# Shaping an antibody against an integron gene cassette protein

The target is a bacterial integron gene cassette protein, or possibly one domain of it. Its binding site joins a helix bearing exposed hydrophobic side chains to strands that mix aliphatic and acidic residues. All structures and binding outcomes here are computed, not measured.

Target sequence: MTRPISSIEATVLENAVRIGAVGNLSPETVASIRQLSVTATCKCGCATVWFGPKGDAAKGSIAAEACGTWNGVTIDIIVWCTDGQIVGLEVVGAGKVGLPDPTSVRSMEQWFQAP

Starting antibody Fv: VH: QVQLQESGPGLVAPSQSLSITCTVSGFSLTKDHDNWVRQPPGKGLEWLGMILSNGNTLYNSALKSRLSISKDNSKSQVFLKMNSLHTDDTARYYCARLYLLSDAYWGQGTTVTVSS VL: DIVLTQSPASLSASVGETVTITCRASGNIQGVFAWYQQKQGKSPQLLVYYAVNLEDGVPSRFSGSGSGTQYSLKINSLQPDDFGSYYCQHSYRGFTFGGGTKLEIK

Modelled complex:
């Protein structure tokens, strides 16, 4: 089912891109995050979402990597891009994990350097 | 394909310094982190430290005073230096990209023997 | 510093048996936990990440479990290729390995 990106999905995605960029997305692409449409979700029921006509098959390279917290546990946040377009927001953690608290998003450097 | 290859001196005298080079391919050191781990003969794994993509370092607190990790992003090389060697520093030394993002890659390791 | 206490240090078992290796953390590591297998003379290889997720190519007879401070690796129906050493590891605000478990054929 196709649906608009949710406000919390968009905020997590914007924070991950701002905080954990590992490539250069154009300012126009970043500015259009809130106009993305979710075209596929993870079969496992985790909070991973895909954008664009190919769903998860469009997976290309990593535009951003970050960490966040969901229900007291750490999760990875991966932003996927193909041809300069954001194609996925993937979350990885211990089993079936939800979308992290947007305020908990931090870079891999911040993660390792935390006191 | 991600690959890591260690190159070290083999035999080093006590009180001298150890220098090991890790050459990486298949990823960029400006994007990713690199770790050093050692394993004495017949014993367990000991994390030594890491260099982050931004160049900052973290060290095993027990060894911090003797360790220095640096890198050259343009040559895809990470360097480990350990000063004031003891015979207890005899080990196989690994360069590794350790688990955080469901990826873990290890070099083959290089054996360093500290002997008078 | 959060330390890992891994047990047992050594274990003898026969092909076809089921074994469990445990690892206890001195503080909550929020599931940032992995298991590695190391065969004699080889580099360690990742088996389980985020406590419960099998790395690609790892047989389904391996399973990881646990949360908080208690973690386990279970190997069902041991095969000859499973003998070697096993290490737990956390990556919560640093990296720490457990002391290892040597799994030997009986």
């Amino acid at each position: 089912m196709t649906r608009p990106i949710s406000s919390i999905e968009a905020t997590v995605l914007e924070n991950a891109v701002r905080i954990g960029a590992v490539g250069n997305l154009s300012p126009e692409t970043v500015a259009s995050i809130r106009q993305l449409s979710v075209t596929a979700t993870c079969k496992c029921g985790c909070a991973t979402v895909w954008f664009g006509p190919k769903g998860d098959a469009a997976k290309g390279s990593i535009a951003a990597e970050a960490c966040g917290t969901w229900n007291g546990v750490t999760i990875d946040i991966i932003v996927w891009c193909t041809d300069g377009q954001i194609v996925g927001l993937e979350v990885v953690g211990a089993g079936k994990v939800g979308l992290p608290d947007p305020t908990s998003v931090r870079s891999m450097e911040q993660w390792f350097q935390a006191p | 394909q991600v690959q890591l290859q260690e190159s070290g001196p083999g035999l080093v005298a006590p009180s001298q310094s150890l220098s090991i080079t890790c050459t990486v391919s298949g990823f960029s050191l400006t994007k990713d982190h690199d770790n050093w781990v050692r394993q004495p003969p017949g014993k367990g794994l000991e994390w030594l430290g890491m260099i982050l993509s931004n160049g900052n370092t973290l060290y095993n607190s027990a060894l911090k005073s003797r360790l220095s990790i640096s890198k050259d992003n343009s040559k895809s090389q990470v360097f480990l230096k350990m000063n004031s060697l003891h015979t207890d520093d005899t080990a196989r030394y690994y360069c590794a990209r350790l688990y955080l993002l469901s990826d873990a890659y290890w070099g083959q390791g290089t054996t360093v023997t500290v002997s008078s | 510093d959060i330390v890992l206490t891994q047990s047992p240090a050594s274990l003898s078992a026969s092909v076809g048996e089921t074994v469990t290796i445990t690892c206890r953390a001195s503080g909550n590591i929020q599931g940032v936990f992995a298991w590695y297998q190391q065969k004699q003379g080889k580099s360690p290889q990742l088996l389980v990440y985020y406590a419960v997720n099998l790395e690609d190519g790892v047989p389904s007879r391996f399973s990881g479990s646990g949360s908080g401070t208690q973690y386990s690796l279970k190997i069902n129906s041991l095969q000859p290729d499973d003998f070697g050493s096993y290490y737990c590891q956390h990556s919560y605000r640093g990296f720490t390995f457990g002391g290892g478990t040597k799994l030997e054929i009986k």

Numbering runs sequentially along each chain. Antibody residues carry HC (heavy chain) or LC (light chain), and unprefixed residues belong to the target.

## The strands and the helix rim

Trial 1 makes LC Y50->M/Y92->I. LC Y50 hydrogen-bonds to D76 and lies against V92, G93 and A94, while LC Y92 touches W111. Predicted binding is essentially unchanged, and the starting design stays. Methionine retains V92 and G93, and isoleucine retains W111, suggesting that nonpolar contact can suffice without the D76 bonds.

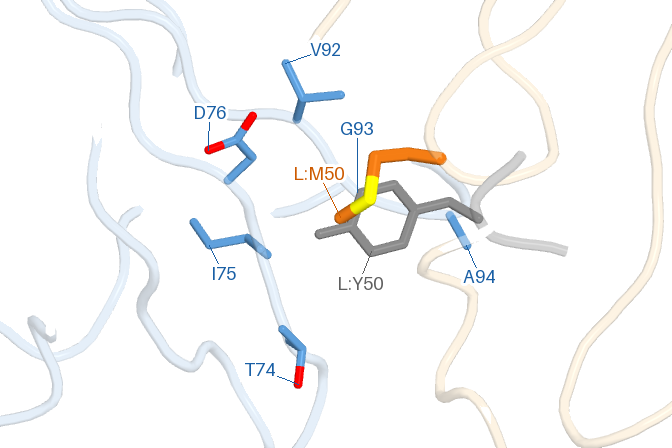
LC Y50->M near D76, V92 and G93, with the old side chain gray, the new one orange and target residues blue. The close-ups each come from a single predicted structure, whose polar contacts are dashed; some don't hold up in repeat predictions, and the text doesn't count them.

Trial 2 pairs HC L101->I/LC Y50->K, replacing that tyrosine and a leucine touching E65, D76 and M108. The modelled interaction gets much weaker. No reliable pose emerges, so contacts cannot explain why.

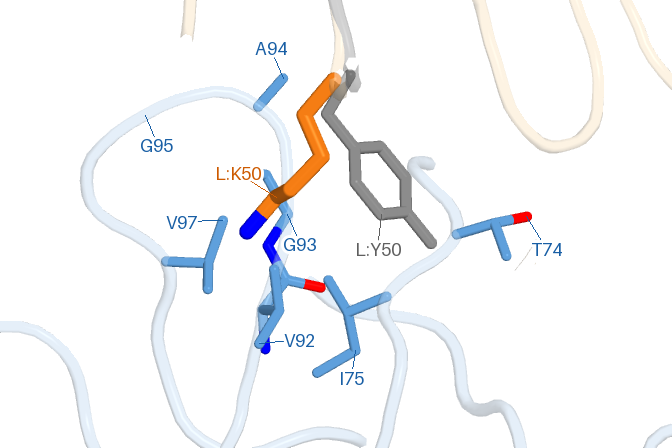
LC Y50->K overlaid on the earlier pose, near V92, G93 and A94.

Trial 3, HC N56->Y, changes a residue that only grazes Q113. Predicted binding is improved, making this the running best. The larger ring reaches both E109 and Q113, probably covering more of the helix. Elsewhere, hydrogen bonds form from HC H33 to E65 and from LC N53 to the G95 backbone.

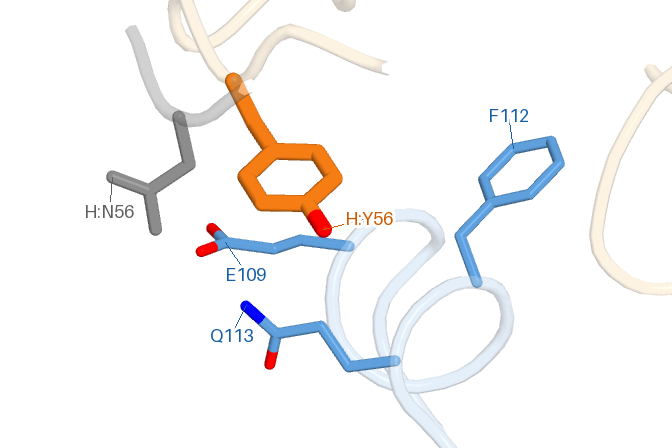
HC N56->Y beside E109, F112 and Q113.

## The helix, its tail and nearby acids

Trial 4 combines HC L52->I/Y56->R/LC R93->Q. HC L52 rests on M108, E109 and F112, HC Y56 covers E109 and Q113, and LC R93 bonds to the backbone of A114 and P115. This is a far poorer predicted binder. Glutamine stays near the target's tail, but both new HC residues largely disengage, so lost helix coverage is a likely cause.

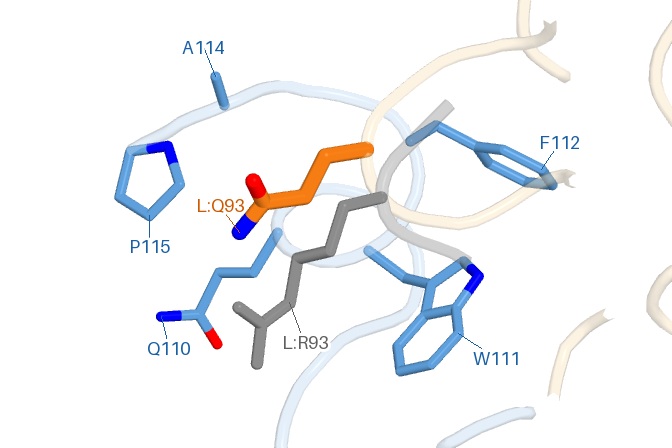
LC R93->Q near W111, A114 and P115.

In trial 5, HC L100->K/LC Y50->W/R93->W alters a leucine on M108 and F112, along with the partners of D76 and the tail. Predicted binding is sharply reduced. Lysine forms a salt bridge with E65, while the tryptophans make contact without their predecessors' hydrogen bonds. The new charge pair apparently cannot repay these losses and the missing hydrophobic contact.

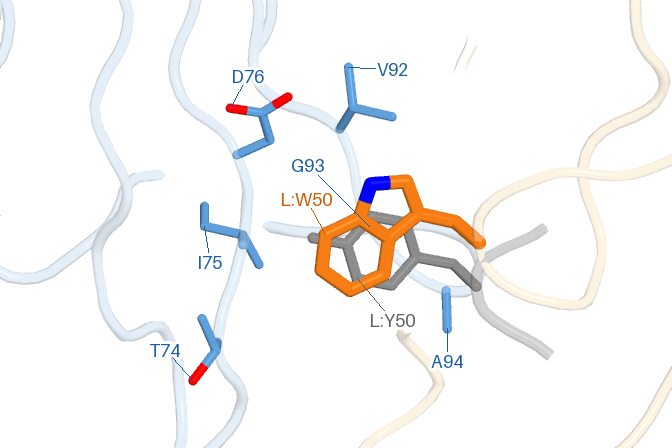
LC Y50->W beside I75, D76 and V92.

Trial 6 makes HC N54->G/LC S91->T/R93->T. HC N54 hydrogen-bonds to E109, LC S91 skims W111 and F112, and LC R93 holds the tail. The modelled interaction is about as strong as before, and the edits are not kept. Glycine leaves E109 and LC T93 simply touches P115, so the lost bonds seem dispensable in this combination.

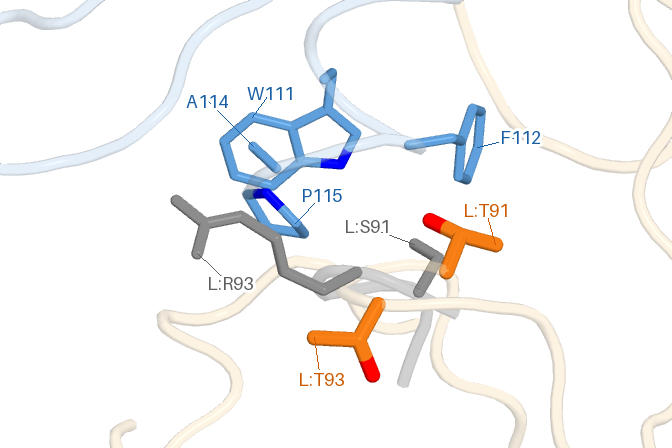
LC S91->T/R93->T near W111, F112 and P115.

Trial 7, HC L101->D/LC R93->Q, replaces a leucine against E65 and the same tail-binding arginine. The pair is predicted to diminish binding. Glutamine preserves a bond to A114, but aspartate lands near E65 and D76, where like charges probably repel.

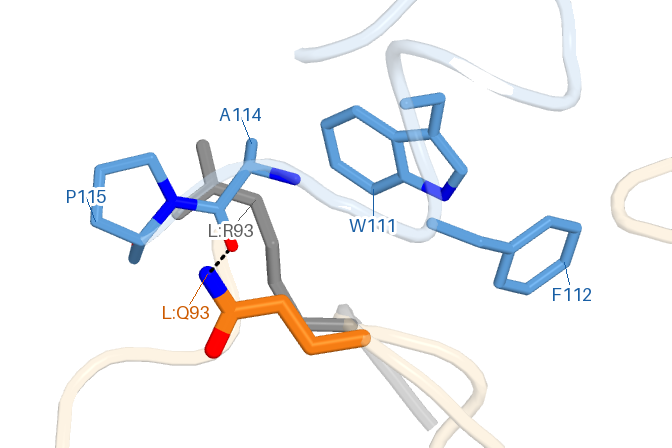
LC R93->Q beside A114 and P115.

Trial 8 tests HC N54->D alone, turning the amide bonded to E109 into an acid. Predicted binding is greatly reduced, with no dependable pose to inspect. Repulsion from E109 is plausible in this setting, though unconfirmed.

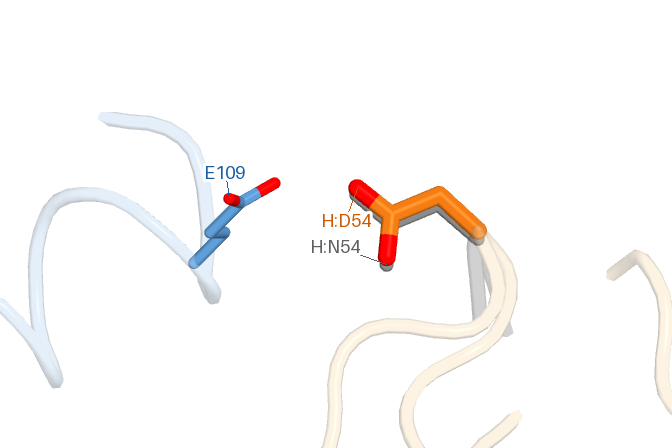
HC N54->D overlaid on the earlier pose, next to E109.

## Around W111 and F112

Trial 9 makes LC Q30->A/Y92->N. The glutamine brushes G72, V73 and T74, and the tyrosine leans on W111. The result is a much poorer predicted binder. Alanine's backbone bonds to T74, but asparagine finds no lasting partner. Uncovering W111 may matter, although several HC contacts also shift.

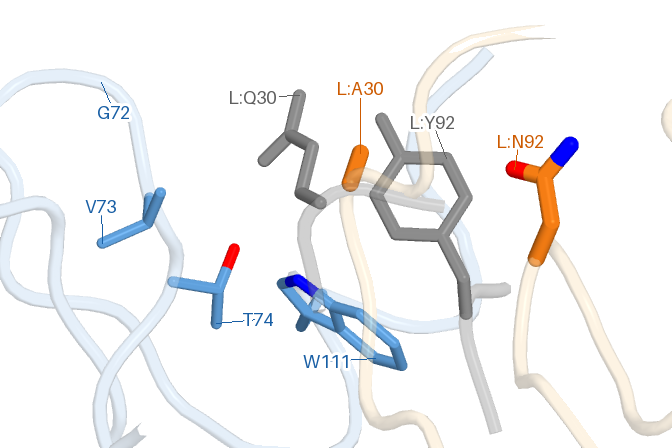
LC Q30->A/Y92->N near V73, T74 and W111.

Trial 10, HC L52->Y, enlarges the residue lying across M108, E109 and F112. The modelled interaction gets far weaker. Tyrosine loses F112 and bonds to E65, while HC H33 gives up its own E65 bond. Together with the isoleucine in trial 4, this suggests a space suited to leucine's shape.

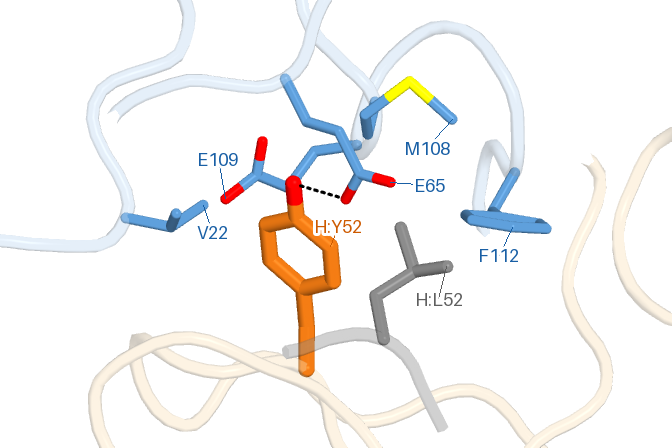
HC L52->Y among E65, M108, E109 and F112.

Trial 11 introduces HC M50->P/Y56->G/L100->I. The methionine touches F112, the tyrosine E109 and Q113, and the leucine M108 and F112. These edits are predicted to diminish binding severely. Isoleucine still meets the helix, but proline and glycine do not. Lost coverage is a likely reason, and proline may also distort its strand.

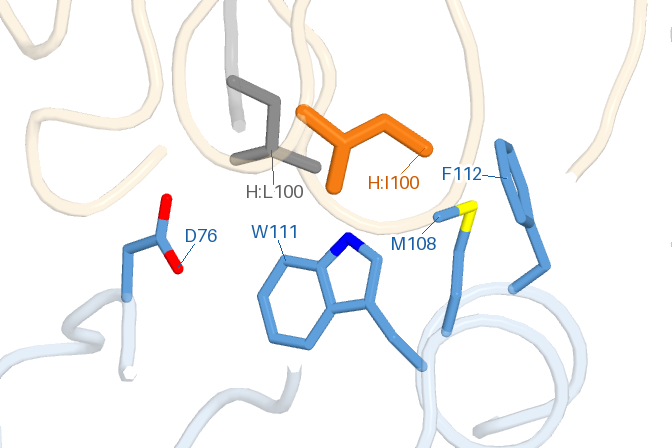
HC L100->I near M108, W111 and F112.

## The edges of the site

Trial 12 pairs HC L29->R/LC R93->G. The leucine has no stable target contact, while the old arginine bonds to A114 and P115. The modelled interaction gets stronger, and both edits join the running best. HC R29 lightly reaches K59, G60, I62 and W80, and LC G93 grazes the helix end as LC Y92 gains P115. Either added reach or a less crowded LC loop could be responsible.

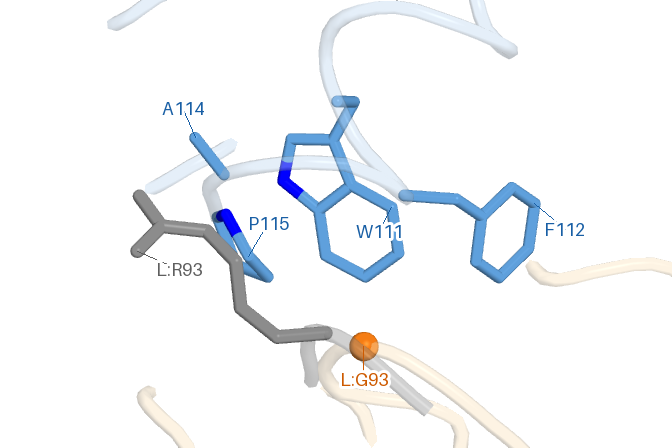
LC R93->G near W111, F112 and P115.

Trial 13, LC G93->A, adds a methyl group where glycine skims W111, F112 and P115. Predicted binding is reduced. Alanine touches P115, but HC L100 loses W111 and HC L101 loses V92. Glycine's small size or backbone freedom may help this version of the antibody settle.

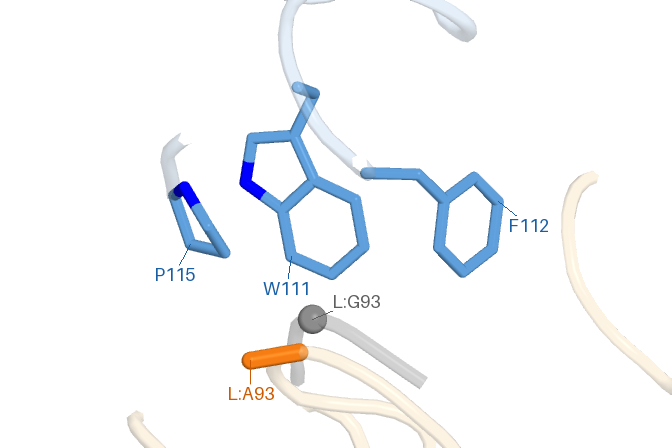
LC G93->A beside W111, F112 and P115.

Trial 14, HC M50->V/LC V32->D, changes residues resting on F112 and W111, respectively. The variant is a poorer predicted binder. Valine falls short of F112, and aspartate only brushes T74 and W111. Both aromatic rings probably benefit from the nonpolar cover that is removed.

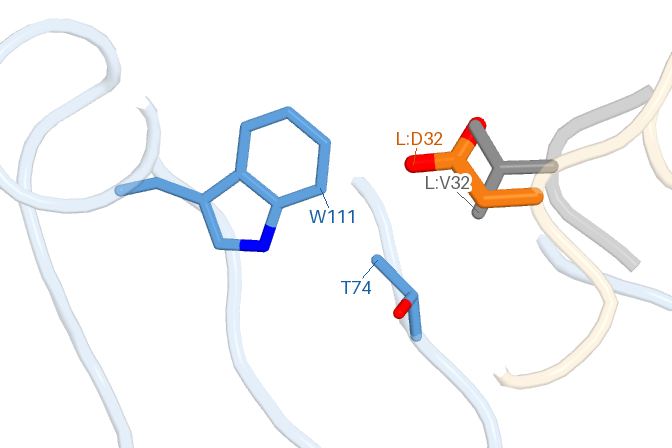
LC V32->D near T74 and W111.

## Between strands and helix

Trial 15 makes HC K31->Y/L101->Y/LC Y92->H. The lysine touches E65 and I78, the leucine D76, I78 and V92, and the tyrosine W111 and P115. The modelled interaction gets weaker. Yet HC Y31 bonds to E65, LC H92 bonds to P115, and HC Y101 keeps the leucine's partners, so the contacts leave this outcome unexplained.

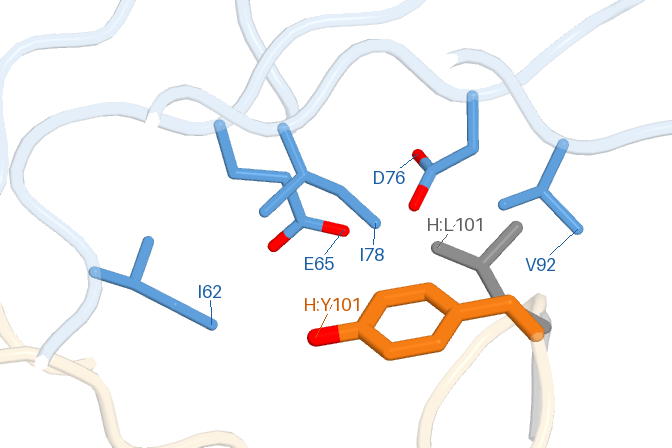
HC L101->Y beside D76, I78 and V92.

Trial 16 combines HC H33->F/N54->D/D103->A. The histidine bonds to E65, the asparagine bonds to E109, and HC D103 has no regular target partner. The combination is predicted to boost binding and is kept. Phenylalanine lies across M108, E109 and F112, HC D54 only grazes E109 and Q113, and alanine stays clear. HC L98 gains F112, and HC K31 forms a salt bridge with E109. That bridge and the added hydrophobic contact may explain why the aspartate of trial 8 is tolerated here, but no single edit can be credited.

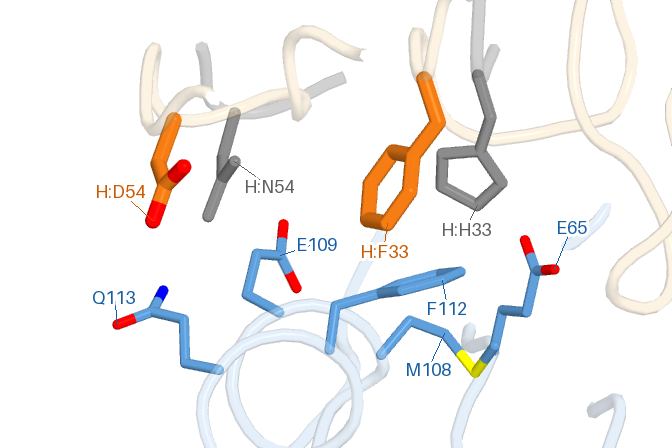
HC H33->F/N54->D near E65, M108, E109 and F112.

## What the target wants

The overall best carries HC L29->R/H33->F/N54->D/N56->Y/D103->A/LC R93->G and is a far better predicted binder than the starting design.

Final sequence: VH: QVQLQESGPGLVAPSQSLSITCTVSGFSRTKDFDNWVRQPPGKGLEWLGMILSDGYTLYNSALKSRLSISKDNSKSQVFLKMNSLHTDDTARYYCARLYLLSAAYWGQGTTVTVSS VL: DIVLTQSPASLSASVGETVTITCRASGNIQGVFAWYQQKQGKSPQLLVYYAVNLEDGVPSRFSGSGSGTQYSLKINSLQPDDFGSYYCQHSYGGFTFGGGTKLEIK

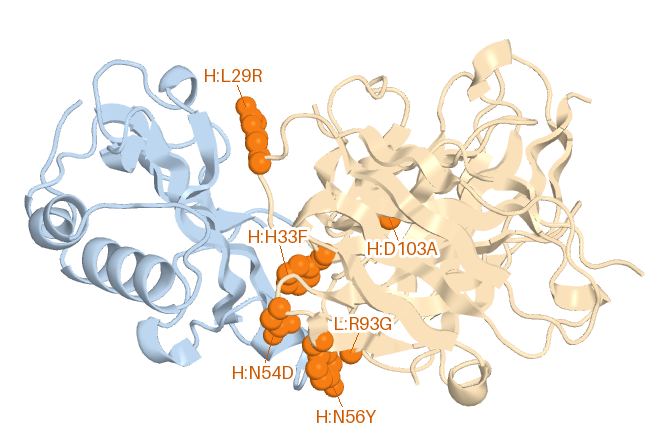
The whole final complex, with the target pale blue, the antibody pale orange and changed side chains as orange spheres.

The predictions favor broad hydrophobic cover of M108, W111 and F112, supplied by HC F33, HC M50, HC L52, HC L58, HC L98 and LC Y92. HC L100 and HC L101 trade partners in the final model, the former on the strands and the latter on the helix, and leucine appears to suit both. LC Y50 covers D76 and V92, though methionine is tolerated in one pairing. At the rim, the favored pattern is tyrosine at HC 56 against Q113, with glycine at LC 93 accompanied by arginine at HC 29 against I62 and W80.

The predictions generally disfavor withdrawing nonpolar side chains from W111 and F112, enlarging HC 52 to tyrosine, or placing an uncompensated acid near E65, D76 or E109. An extra hydrogen bond or salt bridge is not, by itself, a dependable sign of stronger predicted binding.